A binder for this site has to meet a surface rich in lysine and arginine, where charged side chains lie among nonpolar ones and backbone groups that can form hydrogen bonds. The surface belongs to a pyridoxamine 5'-phosphate oxidase N-terminal domain-containing protein from Eubacteriales. All structures and binding outcomes here are computed predictions, and none has been measured.

The target sequence: MEIRNSYEKAIQLINSSNTLALSAIDEYGYPKIYAMEKVVSEDLNKIIFITKRDSNKVRLLNINNKCCVELHTEDDSVCLKGNIEIQEDDETKRKILPSQYVERLERSGMQRYCVLIFTTITVDLYIDGEFDHT

The starting minibinder, of 89 residues: SIVKDGVESLQKQVSGKNLTLKQIADLAIDKMNPMNEDEREQFVADAIRKLAKEEPQLTKEDLRSIAVVLSNNYMDDITPFLPVLAAIN

Predicted structure:
Amino acid sequence: MEIRNSYEKAIQLINSSNTLALSAIDEYGYPKIYAMEKVVSEDLNKIIFITKRDSNKVRLLNINNKCCVELHTEDDSVCLKGNIEIQEDDETKRKILPSQYVERLERSGMQRYCVLIFTTITVDLYIDGEFDHT
Amino acid sequence: SIVKDGVESLQKQVSGKNLTLKQIADLAIDKMNPMNEDEREQFVADAIRKLAKEEPQLTKEDLRSIAVVLSNNYMDDITPFLPVLAAIN
């Protein structure tokens, strides 16, 4: 099966980015958008984030795990619709995170943080002037 | 002050080195760990200003990325730092 060129470019954009936009649905049903550090991504299928456990975004995602992740440059955009799984168990967090992030969290107190696992359901691309949807 | 000392220490650790944004953020997190919430907020603002002034190789986007990392670790979001970032040339 051939991977489409737009998907390859979208993967490269995600891989090269330090930060992504992440949505959460508030108590009134409106989206809130957060700038997030990207820890690691697996193509367009899964993205790992870390964040302070005691934050509004974690509270909202516990109530409603529906999420959108977005990245754009001047010319191109990648929009992923999916769900967040929140991992609070310290041993599980150590297994998921790359060693550099484990070291960071250990120094600050592992229990202060959640790992957010985003799993993609649909992909919307605008790359090289063309829309693509799966 | 712990904030002033932390900012100066961070800048000296970054100066003349080819550190990644993640490495710079990790160093900053180490300074922030013993601080209280008010000190951390002030530290982030002051660190961004100091790095912008003393480290011209760091772009505005680089500094924004650092602020995102620090806010994800200690705050709800980047909002308190948007005016500082907007003031950078």

Every change is made in the binder, on the best design so far, called the template.

Does Asn33 to Ala weaken the interaction with the target? No, the predicted interaction tightens, and this design becomes the template. In helix 2, Asn33 rests against target Ser108 and hydrogen-bonds to it, whereas alanine makes no lasting contact. The contacts do not explain the gain.

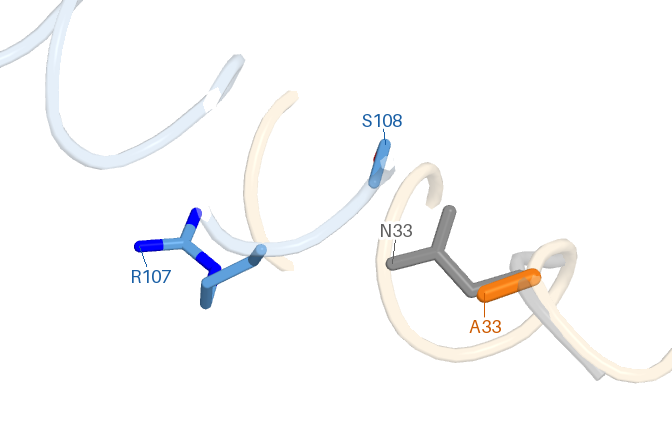
Asn33 to Ala, with the old side chain gray, the new one orange, and target Arg107 and Ser108 blue. Dashes in these pictures mark polar contacts in a single prediction; a bond that most other predictions lack is treated as absent in the text.

Does Asp30 to Ser retain, exceed or fall short of the template's binding? It is predicted to fall far short. Asp30, in helix 2, forms a salt bridge with target Arg107, and the serine design cannot be placed reliably on the target. A short, neutral side chain probably cannot replace that charge pair.

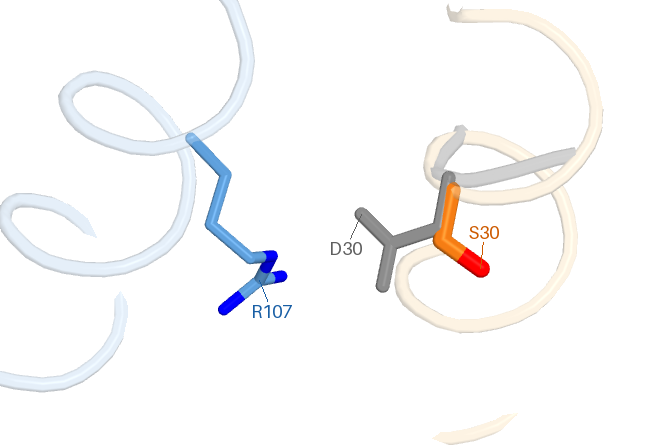
Asp30 to Ser, overlaid on the template's pose beside target Arg107.

Are Lys22 to Ser, Ser65 to Thr, Val69 to Arg and Asp77 to Met together affinity-enhancing, reducing or neutral? Strongly affinity-reducing, by prediction. In the template, Lys22 bonds to target Glu37 and Tyr101, Ser65 grazes target Asn18 and Thr19, Val69 lies against target Glu37, and Asp77 against target Tyr34. No dependable complex emerges, and the blame cannot be assigned to one change.

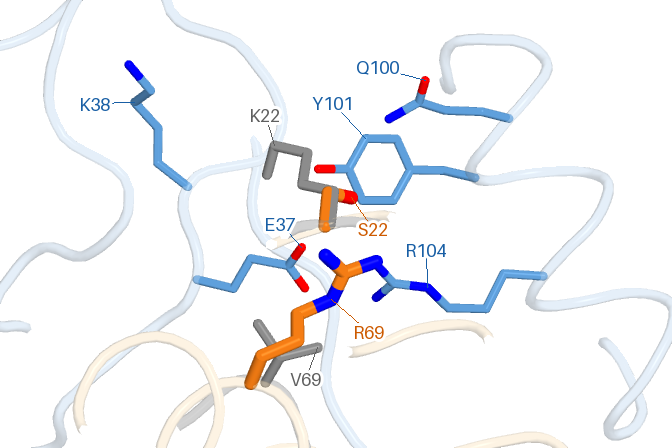
Lys22 to Ser and Val69 to Arg, overlaid on the template's pose near target Glu37 and Tyr101.

Would you keep or drop Tyr74 to Gln? Drop it; modelled binding suffers badly. Tyr74, in helix 4, only brushes target Lys52, Ser108 and Arg112. Glutamine gains a hydrogen bond to target Tyr113 while binder Asn73 loses its own, and binder Glu37 pairs with target Lys52. The ring may support the local structure in a way these new polar contacts cannot.

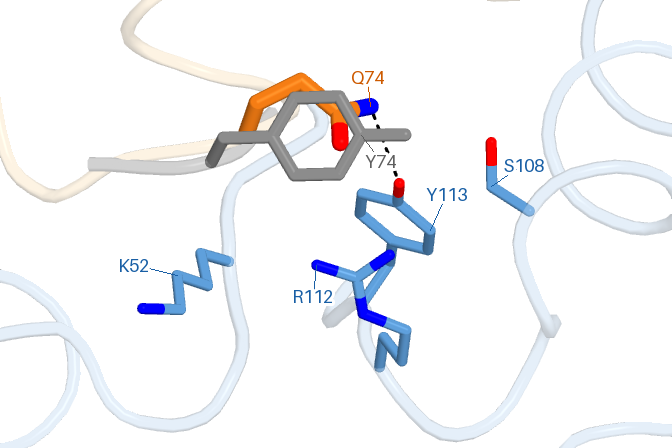
Tyr74 to Gln, with target Lys52, Ser108, Arg112 and Tyr113.

What is the expected outcome of Val69 to Asp with Asp76 to Val? Binding is expected to be greatly impaired. The design has no reliable pose, but the template suggests two causes. Aspartate at 69 would bring a negative charge against target Glu37, and valine would disturb the loop where Asp76 hydrogen-bonds to target Asn56 and Lys57.

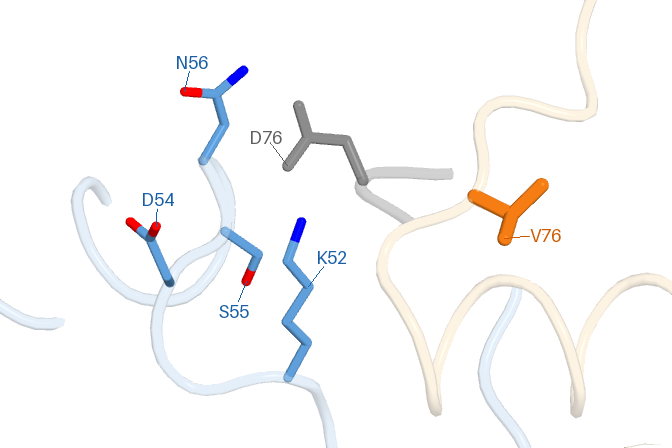
Asp76 to Val, overlaid on the template's pose near target Ser55 and Asn56.

True or false: Ser65 to Gln with Met75 to Asp binds less tightly than the template? True, far less tightly in the prediction. In helix 4, Gln65 gains a hydrogen bond to target Asn18, but Asp75 gives up methionine's light touch on target Lys52 and Lys57. Binder Asn72 and Asp76 lose backbone hydrogen bonds to those lysines, and binder Asp77 leaves target Tyr34. These losses plausibly outweigh the gains.

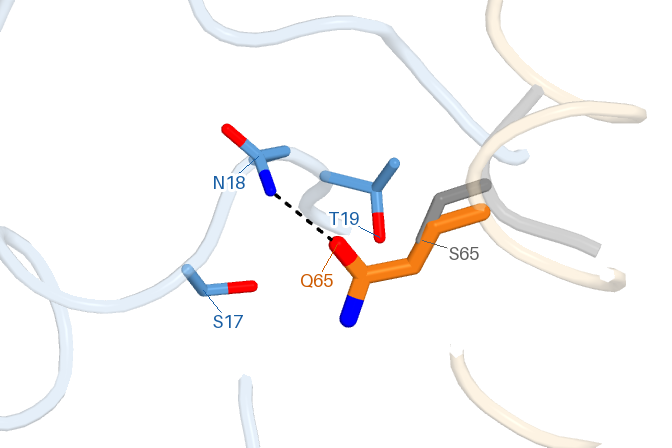
Ser65 to Gln, with target Ser17, Asn18 and Thr19.

Does Ile29 to Met weaken the interaction? Yes, the computed interaction is much weaker. Ile29, in helix 2, sits against target Arg104, and with methionine no trustworthy pose is found. The compact, branched isoleucine may fit there better than a long, flexible chain.

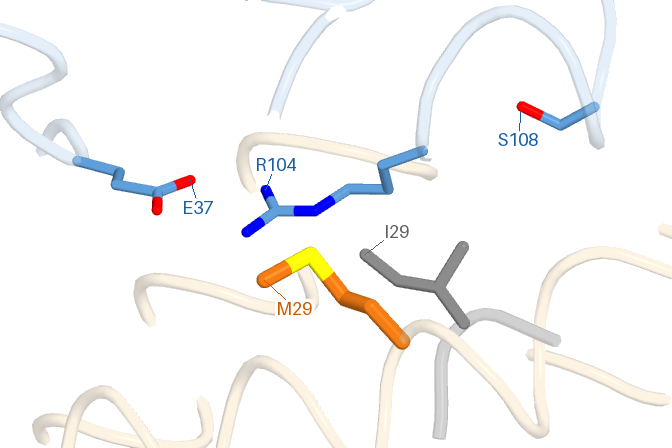
Ile29 to Met, with target Glu37, Arg104 and Ser108.

Does Lys22 to Asp retain, exceed or fall short of the template's binding? Predicted binding falls far short. From helix 2, lysine makes a salt bridge with target Glu37 and a hydrogen bond to target Tyr101. Aspartate loses both and sets two negative charges close together, which a new bridge from binder Asp26 to target Arg107 apparently cannot offset.

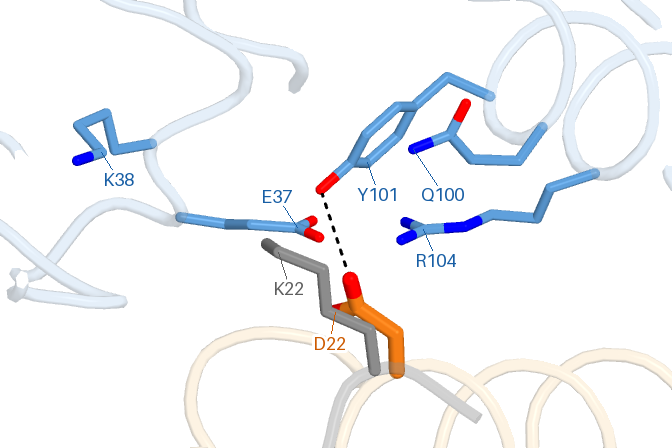
Lys22 to Asp, with target Glu37, Lys38 and Tyr101.

Is Ile29 to Phe with Met75 to Ala affinity-enhancing, reducing or neutral? It sharply reduces predicted affinity. Phe29 still meets target Arg104, and Ala75 still skims target Lys52 and Lys57. Binder Asn73 loses its hydrogen bond to target Tyr113, while binder Tyr74 and Asp76 gain contacts. These shifts hardly explain so large a loss, though a preference for isoleucine at 29 would fit the methionine result too.

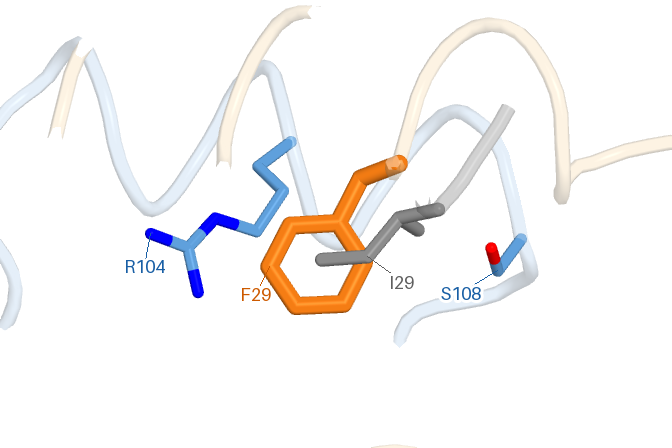
Ile29 to Phe, with target Arg104 and Ser108.

Would you keep or drop Ser65 to Thr with Asn73 to Met? Keep it; predicted binding improves greatly, and both helix 4 changes join Ala33 in the template. Threonine, with its extra methyl group, settles against target Asn18 and Thr19, which serine scarcely reaches, and binder Arg64 gains a hydrogen bond to that Thr19. Met73 gives up a hydrogen bond to target Tyr113 but stays against it and also reaches target Ile50. Better nonpolar packing is a likely reason, though neither change is tested alone.

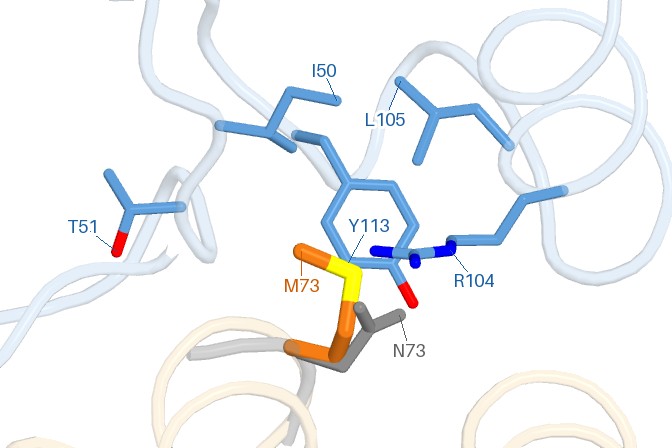
Asn73 to Met, with target Ile50, Leu105 and Tyr113.

What is the expected outcome of Ala33 to Asn with Met75 to Phe? Binding is expected to be comparable, so the template stays. Asn33 regains its hydrogen bond to target Ser108, while binder Arg64 loses its bond to target Thr19. In the loop, Phe75 remains at the fringe of the interface, as methionine does.

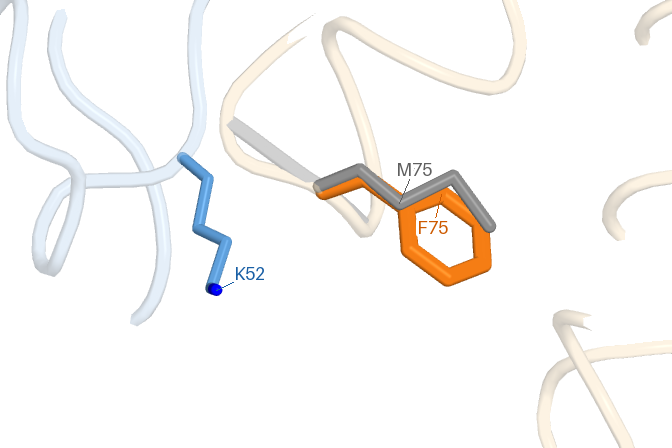
Met75 to Phe, with target Lys52.

True or false: Met73 to Tyr binds less tightly than the template? True, modelled binding is weaker. Tyrosine keeps the contacts with target Ile50 and Tyr113, adds target Leu105 and Arg104, and hydrogen-bonds to the arginine. More contact need not mean a better fit: flexible methionine may suit this space better than a rigid ring with a polar tip.

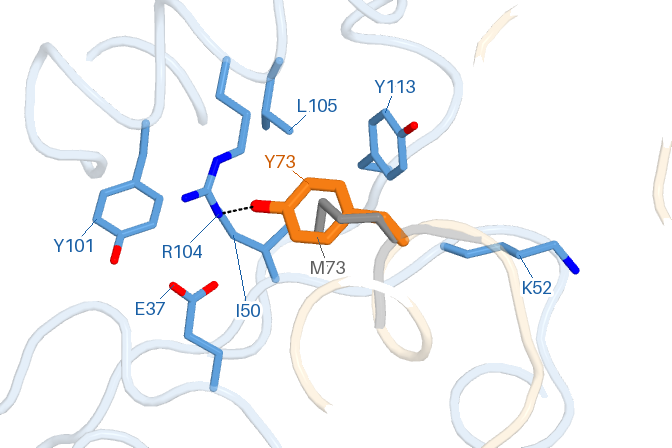
Met73 to Tyr, with target Ile50, Arg104, Leu105 and Tyr113.

Does Ala33 to Asn alone weaken the interaction? No, the predicted interaction is essentially unaffected, and the template keeps alanine. The hydrogen bond to target Ser108 returns and the backbone of binder Met73 bonds to target Tyr113. Meanwhile, binder Asp30 loses packing against target Arg107, and binder Arg64 its bond to target Thr19. Alanine's earlier advantage seems to depend on the rest of the design.

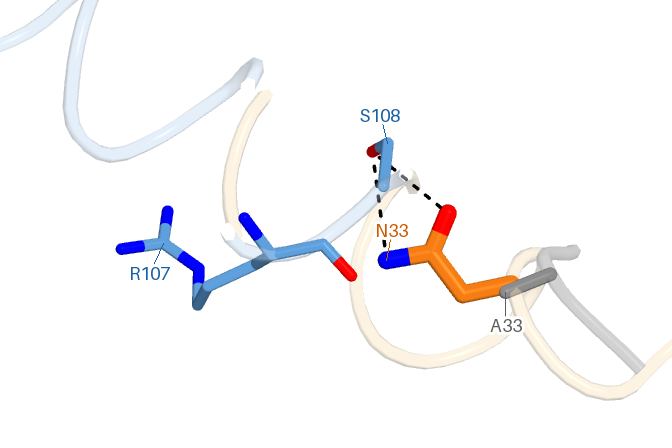
Ala33 to Asn, with target Arg107 and Ser108.

Do Asp30 to Tyr, Thr65 to His, Tyr74 to Trp and Asp76 to Lys together retain, exceed or fall short of the template's binding? They fall far short in the prediction. No credible pose results, so the causes are uncertain. The salt bridge to target Arg107 becomes impossible, larger side chains must fit at 65 and 74, and Lys76 would bring positive charge near target Lys57.

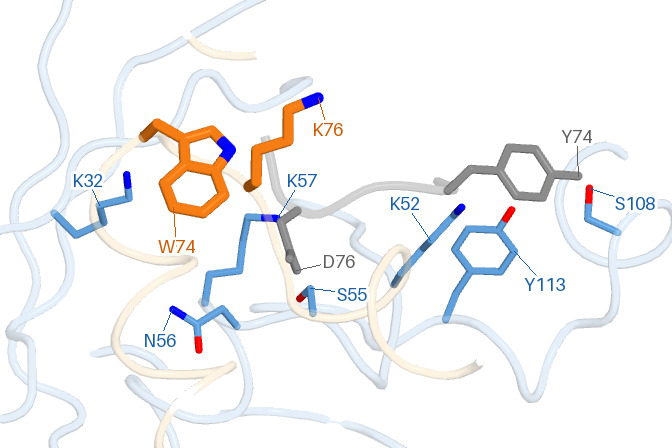
Asp76 to Lys and Tyr74 to Trp, with target Lys52, Asn56, Lys57 and Tyr113.

Is Tyr74 to Phe affinity-enhancing, reducing or neutral? Neutral, as computed, and the template stands. Both rings lightly touch target Lys52, Ser108 and Tyr113. Set beside the glutamine design, this suggests that the ring matters and the hydroxyl is dispensable.

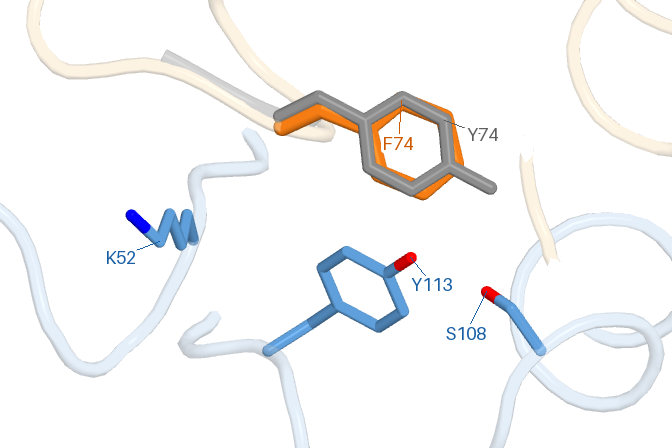
Tyr74 to Phe, with target Lys52, Ser108 and Tyr113.

Would you keep or drop the combination of Ala33 to Asn, Arg64 to Phe, Tyr74 to Phe and Met75 to Phe? Keep it; predicted binding improves, and all four changes carry forward. Asn33 again bonds to target Ser108, while Phe74 and Phe75 make only glancing contacts. In helix 4, Phe64 trades arginine's hydrogen bond to target Thr19 for slight contact with target Thr19 and Ala35. The other three changes are neutral in earlier designs on this template, which points toward position 64, perhaps through removal of a positive charge facing a basic site. No design isolates it, however.

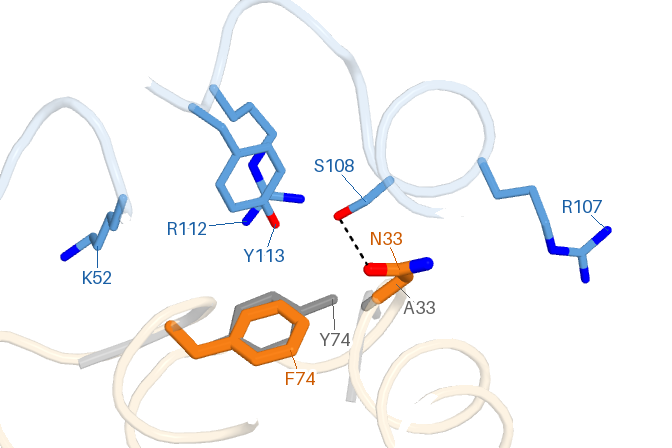
Tyr74 to Phe and Ala33 to Asn, with target Lys52, Ser108, Arg112 and Tyr113.

This last design ranks best overall, with predicted binding far better than the start and a confidently modelled interface. It differs from the start by Phe64, Thr65, Met73, Phe74 and Phe75.

Its sequence: SIVKDGVESLQKQVSGKNLTLKQIADLAIDKMNPMNEDEREQFVADAIRKLAKEEPQLTKEDLFTIAVVLSNMFFDDITPFLPVLAAIN

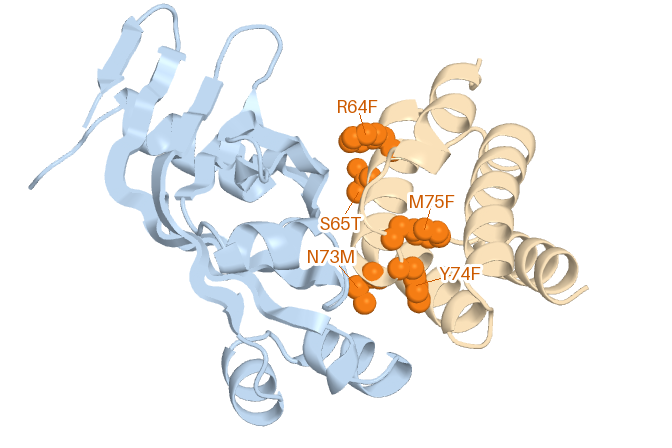
The whole final complex, with the target pale blue, the binder pale orange and the side chains that differ from the start as orange spheres.

Along binder helix 2, the predictions favor complementary charges: lysine at 22 near target Glu37, although in the final model it only rests on target Tyr101, and aspartates at 26 and 30 for target Arg104 and Arg107. Between them, position 29 does best with isoleucine, while 33 accepts alanine or asparagine in the later designs.

Along helix 4, they favor threonine at 65 together with flexible, nonpolar methionine at 73, and tyrosine or phenylalanine at 74. Phenylalanines at 64 and 75 are favored as part of a combination. Binder Val68 and Val69 cover the target's strands, Asn72 and the loop's Asp76 hydrogen-bond to its backbone, and Asp77 meets target Tyr34, though none of these is varied alone.

The predictions argue against an acid at 22, losing the charge at 30, methionine at 29, tyrosine at 73 and glutamine at 74. Designs that put a charge at 69, put an acid at 75 or replace Asp76 also fare poorly, although that evidence comes only from combined changes.